The target is a bacterial protein containing a pyridoxamine 5'-phosphate oxidase N-terminal domain. The site in question combines a stretch of helices and loops with nearby strands, and the binder is an antibody Fv.

Target sequence: MSDLKHRIYAMGKELQLMNVATVSPDNKPRVRYVAGKMDQELNLRFSTHLSSPKIGHLKANPVVSVTLGASHPGSPQWLQVEGRAEIMTSKEEREAFWFDALGAYFKGPDDPVYCIVLIRPTRIELGSIENPQPEVWQ

Starting design: VH: QVQLVQSGAEVKKPGASVKVSCKASGYIDKGDDFHWVRQAPGQGLEWMGRIAIVNGNTKYAPRLQDRVTMTRDTSTSTVYMELSSLRSEDTAVYYCARSVRRKGAFPYWGQGTTVTVSS VL: DVVMTQSPLSLPVTLGQPASISCKSSQSVLVLFGKILFNWFQQRPGQSPRRLIYEASTRTSGVPDRFSGSGSGTDFTLKISRVEAEDVGVYYCMQNYLSISTFGQGTRLEIK

Backbone model:
Amino acid sequence: MSDLKHRIYAMGKELQLMNVATVSPDNKPRVRYVAGKMDQELNLRFSTHLSSPKIGHLKANPVVSVTLGASHPGSPQWLQVEGRAEIMTSKEEREAFWFDALGAYFKGPDDPVYCIVLIRPTRIELGSIENPQPEVWQ
Amino acid sequence: QVQLVQSGAEVKKPGASVKVSCKASGYIDKGDDFHWVRQAPGQGLEWMGRIAIVNGNTKYAPRLQDRVTMTRDTSTSTVYMELSSLRSEDTAVYYCARSVRRKGAFPYWGQGTTVTVSS
Amino acid sequence: DVVMTQSPLSLPVTLGQPASISCKSSQSVLVLFGKILFNWFQQRPGQSPRRLIYEASTRTSGVPDRFSGSGSGTDFTLKISRVEAEDVGVYYCMQNYLSISTFGQGTRLEIK
């Protein structure tokens, strides 16, 4: 794993709030907070309800932009991710992502409306207050 | 009624390990998580970590992550917490707690297991 | 790391009078699908903790209606409208940040 890839993973590996931007059918940006994390291949996952508007957006246009890795206003670094989303409904994906707070609105990991969005990055920028130019992973 | 029954009290020497069990009566749902919380004498509650039943994934408190291991045995409806390299400050009552879908965080607690670490 | 700060830490109360316990979080408590992931627990002397309130204001089944929870963001309050002798114990707030739980330091309620 390259040094940059390792540093990116370290920032994204723990479950955290992310901002995910989608393009609506009328070509408007829509962004929302989601709970998700990054795997060792730098793919992102978050859970959502299959009937949510973002699912409709992603089915029509899978291109997304994501921010994560900053935990407070003074955070010295952040991640900006460009990628493509895939909606995952398999039992394996749903079970692997499950955590107990999701039980507040899903009936369990087998709830038919519970899904995982997998985001495959095409470009990741590691930004910092110290450097005017981001470091780029592709 | 859901009951969580924990293993009995333990006396250990510094440097040893302890493994506490927590058995749920009846059915364990895939969506359940089990948490471990300890309380030193005269002190408050300290969250130690959790294990998800569906996937076995764990998350530990950073202070303890190098010494704690949580496991599950779904065939016996039992979860385990093992704490290694014991110190006198690990003397505490250890509770298991269960998060159940649609019932929120920690509706069910075990009776507690006293672990005493002394030379 | 999230820090949960309770006040007061010791709360002597006259029997039959109201009591109020404050809990402040160092960061906004997570709201997930409209649910505030914040809880109150009671621990009577010699007993396991029991949950009183979840989702900031929802009373656990079997908890008397003299207990109520309120708050949002960083500030939360547990109120007991009329303290009874059985309410003696330590009260803990707790928040869930995704898979991590954090307790406050506790408030000891005593009858004076």
């Amino acid at each position: 794993m390259s040094d940059l890839k390792h540093r990116i993973y370290a920032m994204g590996k723990e479950l955290q709030l992310m901002n995910v931007a989608t393009v609506s059918p009328d070509n408007k940006p829509r962004v929302r907070y989601v709970a998700g994390k990054m795997d060792q291949e730098l793919n992102l996952r978050f859970s959502t309800h299959l009937s949510s508007p973002k699912i409709g957006h992603l089915k029509a246009n899978p291109v997304v932009s994501v921010t994560l890795g900053a935990s407070h206003p003074g955070s010295p670094q952040w991640l900006q991710v460009e990628g493509r989303a895939e909606i995952m409904t398999s039992k394996e994906e749903r079970e692997a992502f499950w955590f107990d707070a999701l039980g507040a609105y899903f009936k369990g990991p087998d709830d038919p409306v519970y899904c995982i969005v997998l985001i495959r990055p095409t470009r990741i920028e590691l930004g910092s207050i110290e450097n005017p130019q981001p470091e780029v992973w592709q | 009624q859901v009951q969580l029954v924990q293993s009995g009290a333990e006396v250990k020497k510094p440097g040893a390990s302890v493994k506490v069990s927590c058995k749920a009566s009846g059915y364990i749902d895939k969506g359940d998580d089990f948490h471990w919380v300890r309380q030193a004498p005269g002190q408050g509650l300290e969250w130690m970590g959790r294990i998800a039943i569906v996937n076995g994934n764990t998350k530990y408190a950073p202070r303890l992550q190098d010494r704690v291991t949580m496991t599950r045995d779904t065939s016996t409806s039992t979860v385990y917490m093992e704490l290694s390299s014991l110190r006198s400050e690990d003397t505490a009552v250890y509770y298991c707690a269960r998060s159940v879908r649609r019932k929120g965080a920690f509706p069910y607690w075990g009776q507690g297991t006293t672990v005493t670490v002394s030379s | 790391d999230v820090v949960m700060t309770q006040s007061p830490l010791s709360l002597p109360v006259t029997l039959g009078q109201p009591a109020s316990i404050s809990c402040k979080s160092s960061q906004s408590v997570l709201v997930l699908f409209g649910k505030i992931l914040f809880n109150w627990f009671q621990q009577r002397p010699g007993q396991s903790p029991r949950r009183l309130i979840y989702e900031a204001s929802t009373r656990t089944s079997g908890v008397p209606d003299r207990f109520s929870g309120s708050g949002s963001g960083t500030d939360f309050t547990l109120k007991i409208s009329r303290v009874e002798a059985e309410d003696v114990g330590v009260y803990y707030c707790m928040q869930n940040y995704l898979s991590i739980s954090t307790f406050g330091q506790g408030t000891r309620l005593e009858i004076k």

Every structure here is modelled, and every effect on binding comes from calculation rather than experiment. Antibody residues carry H: (heavy) or L: (light) and are numbered sequentially along each chain, while target residues have no prefix. Each step modifies the current lead, initially the starting design.

## Step 1: H:R101V

What happens when valine replaces this CDR-H3 arginine?

Prediction: Binding gets a large boost. Arginine rests against K107 and hydrogen-bonds to its backbone. Valine gives up that bond but touches both K107 and G108, and L:F33 gains contact with L102. A compact nonpolar group seems to suit this target loop. The variant becomes the current lead.

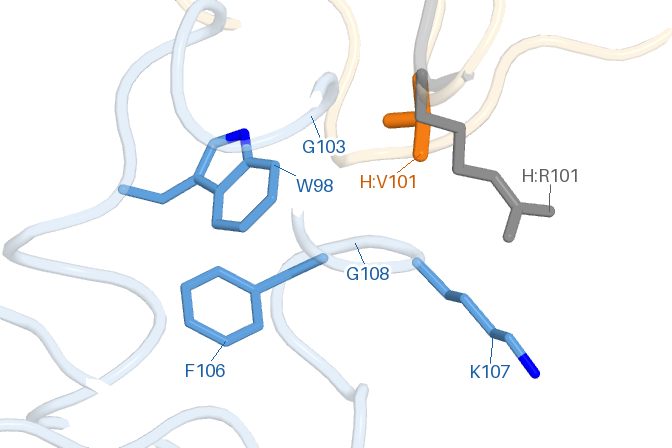
H:R101V near K107 and G108, with the old side chain gray, the new one orange and target residues blue. Dashes in these pictures mark polar contacts in a single prediction; the discussion ignores those that don't recur across predictions.

## Step 2: H:V101H

How does histidine fare in the same place?

Prediction: It diminishes binding. Histidine touches K107 and G108 and restores the backbone bond, but H:V54 loses P109 and L:S99 loses a hydrogen bond to D100. Accommodating the ring may shift other loops. Valine stays.

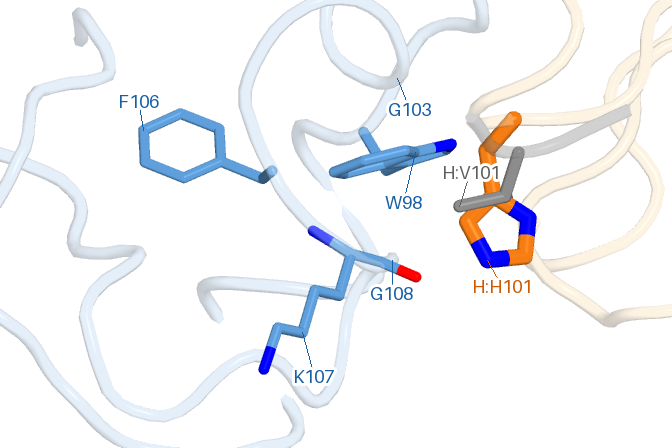
H:V101H beside K107 and G108.

## Step 3: H:D33R and L:L98N

What if CDR-H1 gains an arginine and CDR-L3 an asparagine?

Prediction: Together they greatly diminish binding. In the current lead, H:D33 sits against D100 and L:L98 against L15 and Q16. The variant cannot be placed reliably on the target, so its contacts are unknown, and neither change can be singled out.

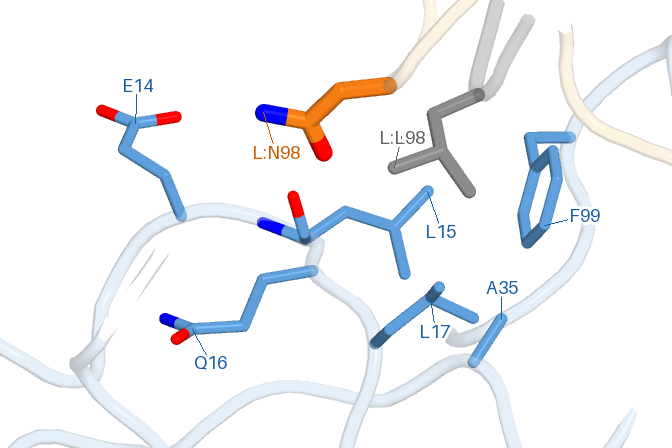
L:L98N near L15 and Q16, with the variant overlaid on the earlier pose.

## Step 4: H:S99D

What does aspartate do in place of this CDR-H3 serine?

Prediction: Binding is sharply diminished. Serine nestles against D100 and hydrogen-bonds to it. No dependable pose emerges for aspartate, but replacing a hydrogen-bond donor with a negative charge beside D100 plausibly causes repulsion.

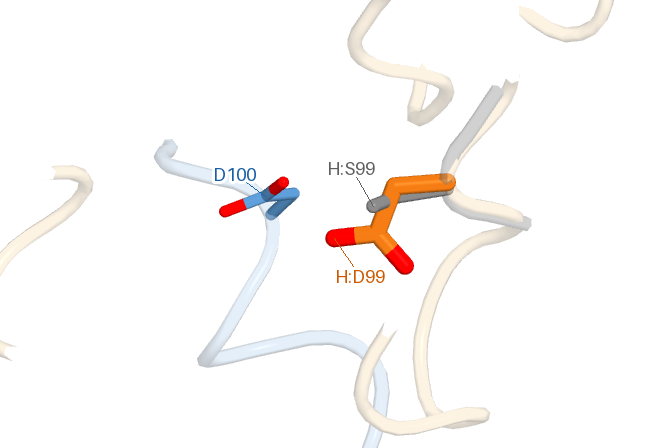
H:S99D beside D100, with the variant overlaid on the earlier pose.

## Step 5: L:L30S

Does swapping this CDR-L1 leucine for a small polar serine matter?

Prediction: Binding is essentially unchanged. Leucine's contact with L17 disappears, along with others including the H:R102 backbone bond to G103. Meanwhile, L:L32 and L:K35 pick up contacts with Y105, which may compensate. The current lead keeps leucine.

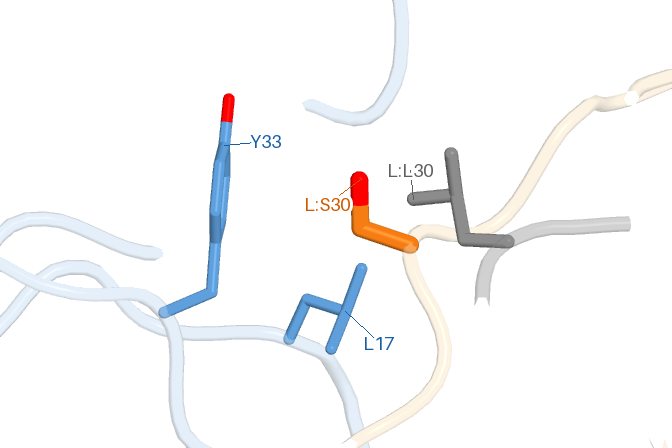
L:L30S with the target's L17 and Y33.

## Step 6: L:L98V

How does a shorter hydrophobic side chain do in CDR-L3?

Prediction: Valine diminishes binding. Leucine touches L15 and Q16, whereas valine touches L15 and F99, and the neighbouring L:S99 loses its bond to D100. Leucine's extra reach may fit this patch better, and it stays.

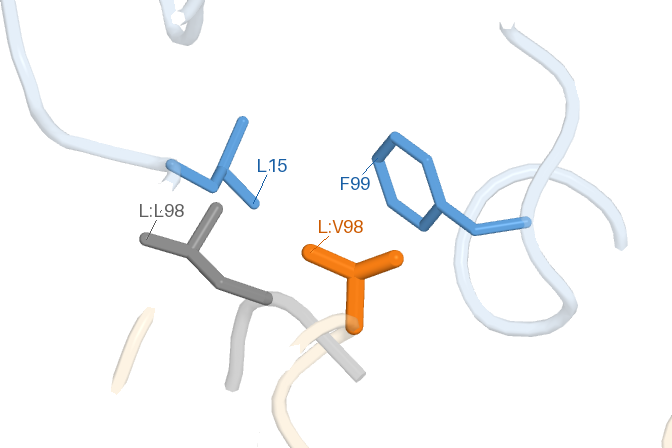
L:L98V near L15 and F99, with the earlier binder overlaid on the new pose.

## Step 7: H:N55V

What follows when a CDR-H2 asparagine becomes valine?

Prediction: The change strongly diminishes binding. Asparagine hydrogen-bonds to the backbone of E95 and W98. Valine's side chain cannot make such bonds, a likely explanation, although the variant's placement is too uncertain to confirm it.

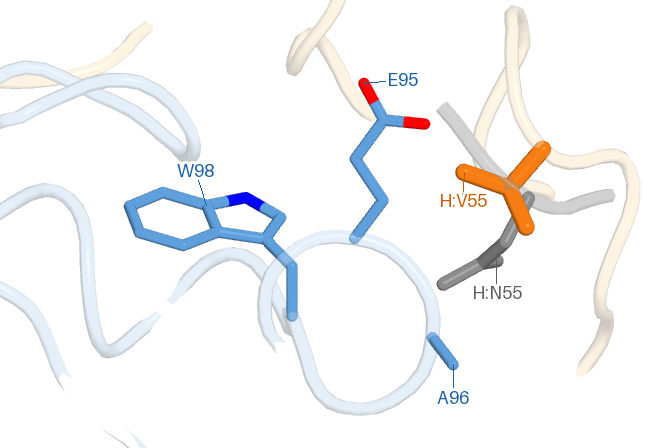
H:N55V near E95, A96 and W98, with the variant overlaid on the earlier pose.

## Step 8: H:G31F

What about phenylalanine in place of a CDR-H1 glycine?

Prediction: Binding is greatly diminished. Glycine's backbone hydrogen-bonds to W98, and the variant has no trustworthy pose to compare. A bulky ring may crowd this close approach or disfavor a backbone shape that glycine allows.

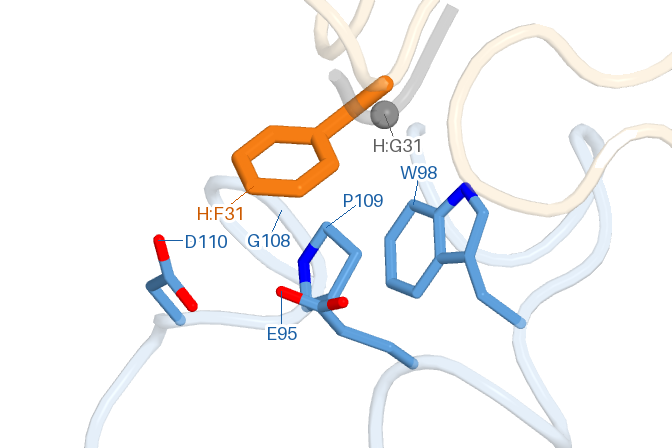
H:G31F near E95, W98 and P109.

## Step 9: H:D33N

What is the effect of turning this CDR-H1 aspartate into its neutral amide?

Prediction: It diminishes binding. Aspartate bonds to the backbone of D100 despite their like charges. Asparagine removes the repulsion and still bonds to D100, but H:N55 loses its bond to the W98 backbone. Removing the charge is apparently not enough.

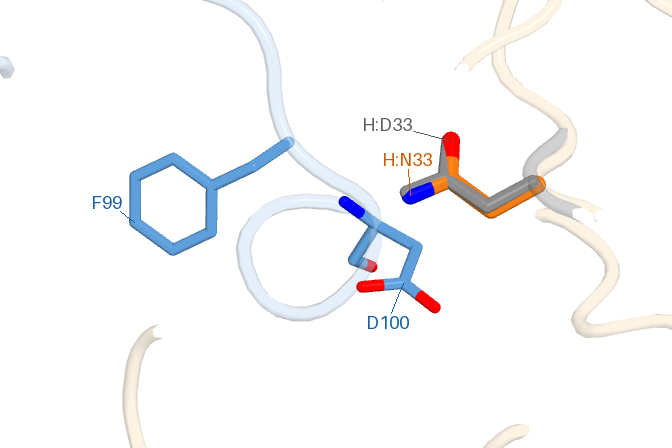
H:D33N beside F99 and D100.

## Step 10: H:D33A

And what does alanine do there?

Prediction: Alanine boosts binding. It still touches D100, without aspartate's hydrogen bond or opposing negative charge, though L:S99 loses its own bond to D100. Given the asparagine result, small size or nonpolar character probably matters beyond neutrality. H:D33A joins H:R101V in the current lead.

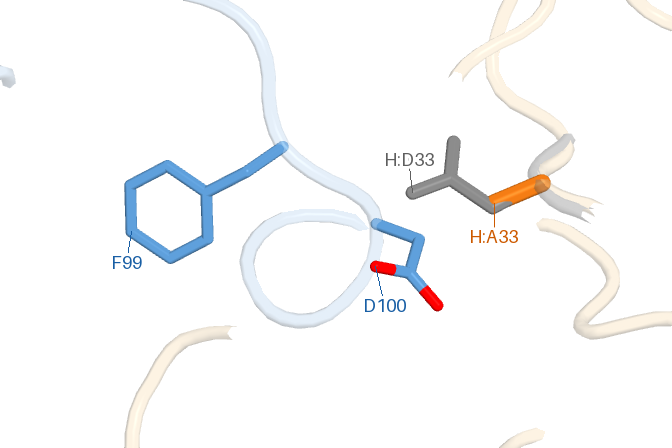
H:D33A beside F99 and D100.

## Step 11: H:F106M and L:S99E

How does methionine in CDR-H3 combine with glutamate in CDR-L3?

Prediction: Binding stays about level. Neither H:F106 nor its replacement makes lasting contact with the target. L:S99 only grazes L15, while glutamate settles against it but approaches the negatively charged E14, effects that may cancel. Neither change is kept.

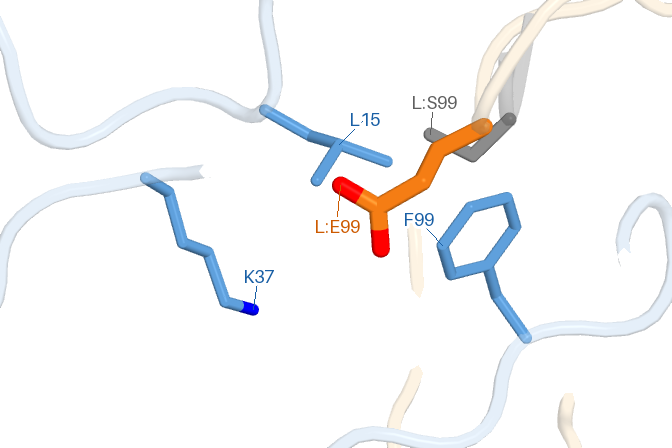
L:S99E near L15, K37 and F99.

## Step 12: L:F33Y and L:S99L

What comes of tyrosine in CDR-L1 together with leucine in CDR-L3?

Prediction: The pair boosts binding. Tyrosine keeps phenylalanine's contacts with L102, Y105 and F106, adds contact with T48, and hydrogen-bonds to the backbone of S47 and T48. Leucine lies against the hydrophobic L15 and F99, where serine merely brushed L15. Either or both could be responsible, and both enter the current lead.

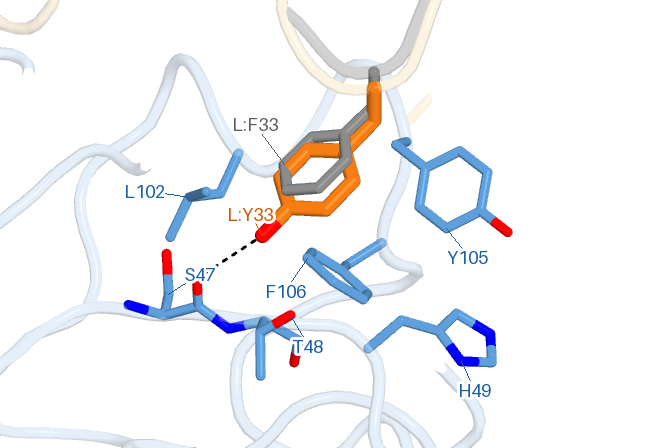
L:F33Y among S47, T48, L102, Y105 and F106.

## Step 13: H:N55A and L:Y97W

What if a CDR-H2 side chain shrinks while a CDR-L3 ring grows?

Prediction: Binding diminishes steeply. Alanine forfeits asparagine's bonds to the backbone of E95, A96 and W98, and H:V54 loses E95 and W98. Tryptophan meets L17 more fully than tyrosine did, and CDR-L1 gains contacts with Y105. The lost bonds are the likelier cause, in line with step 7, but the changes are not tested separately.

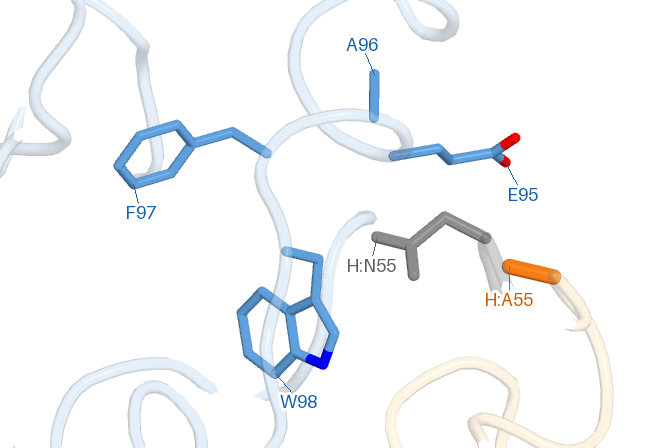
H:N55A near E95, A96 and W98.

## Step 14: H:A33N and H:S99K

How do asparagine in CDR-H1 and lysine in CDR-H3 fare together?

Prediction: They diminish binding by a wide margin. Both still touch D100, and lysine replaces serine's hydrogen bond with a salt bridge. Elsewhere, contacts with K107, F99 and T48 are lost. Larger residues around D100 may disturb the fit despite the attractive charge.

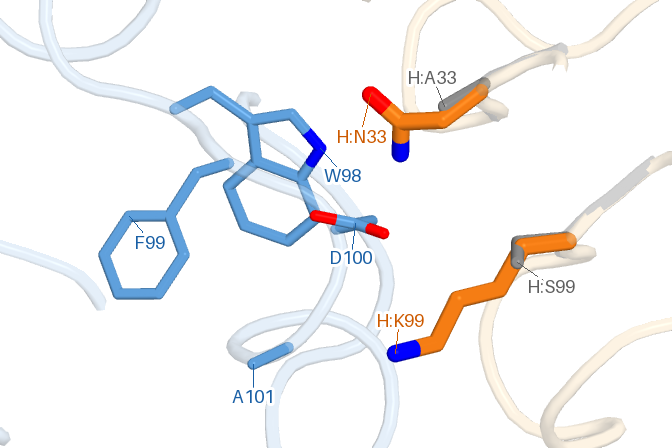
H:S99K and H:A33N around F99, D100 and A101.

## Step 15: H:V54L

What does an extra carbon do at this CDR-H2 position?

Prediction: Leucine diminishes binding. Like valine, it touches E95, W98 and P109. Next door, H:N55 loses its bond to the A96 backbone, while the light chain gains contacts with S47 and L17. These mixed shifts do not clearly explain the result.

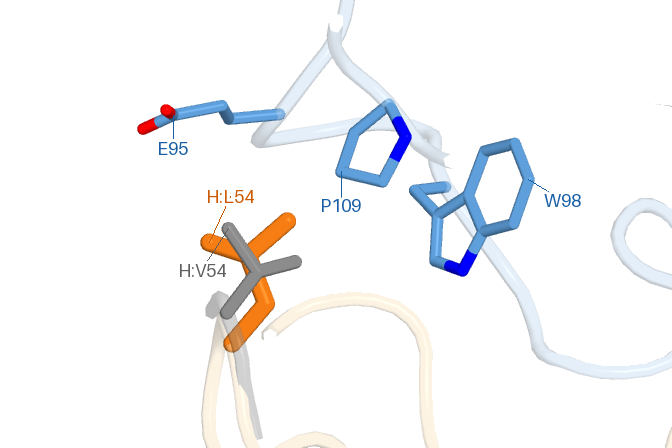
H:V54L against E95, W98 and P109.

## Step 16: H:R102K and L:L99F

What happens with lysine in CDR-H3 and phenylalanine in CDR-L3?

Prediction: Binding is diminished. Lysine keeps the backbone bond to G103 but trades arginine's contacts with F106 and K107 for a bond to the Y105 backbone. Phenylalanine touches L15 and F99, as leucine does. The lost arginine contacts may matter, though neither change is isolated. The current lead stands.

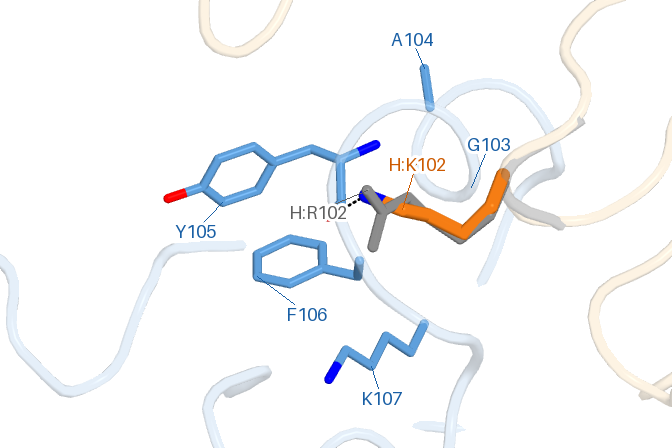
H:R102K near G103, Y105, F106 and K107.

## What this target wants

The best design of the series comes from step 12 and carries H:D33A, H:R101V, L:F33Y and L:S99L. Together, these changes are predicted to boost binding greatly over the start.

Final design: VH: QVQLVQSGAEVKKPGASVKVSCKASGYIDKGDAFHWVRQAPGQGLEWMGRIAIVNGNTKYAPRLQDRVTMTRDTSTSTVYMELSSLRSEDTAVYYCARSVVRKGAFPYWGQGTTVTVSS VL: DVVMTQSPLSLPVTLGQPASISCKSSQSVLVLYGKILFNWFQQRPGQSPRRLIYEASTRTSGVPDRFSGSGSGTDFTLKISRVEAEDVGVYYCMQNYLLISTFGQGTRLEIK

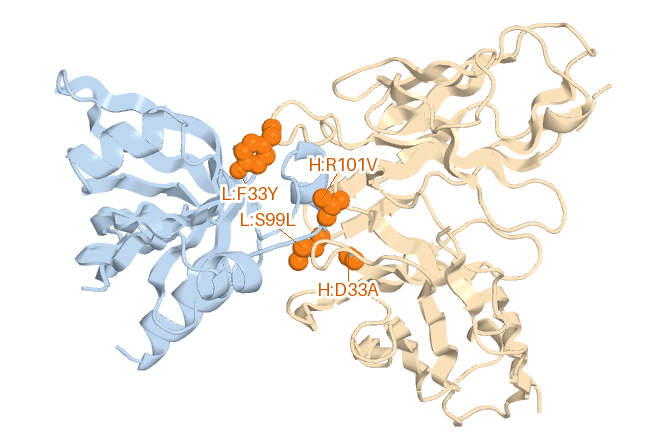
The whole final complex, with the target pale blue, the binder pale orange and side chains that differ from the start as orange spheres.

Around D100, the predictions favor small side chains, H:A33 and the hydrogen-bonding H:S99, while H:H35 and H:R50 supply a further hydrogen bond and a salt bridge. Along E95 to W98, they favor H:G31 with no side chain, the compact H:V54, and the amide of H:N55 for bonding to the target's backbone. Near K107, they prefer a small nonpolar H:V101, with H:R102 retained beside it.

On the light chain, the favored combination has L:L98 and L:L99 covering L15 and F99, and L:Y33 offering both a ring for the hydrophobic patch and a hydroxyl for the backbone of S47 and T48. L:L30 appears more forgiving.

The predictions argue against negative charge or extra bulk beside D100, a large residue in place of H:G31, and loss of the H:N55 amide. They also caution that a new hydrogen bond or salt bridge may not pay off if the surrounding fit suffers.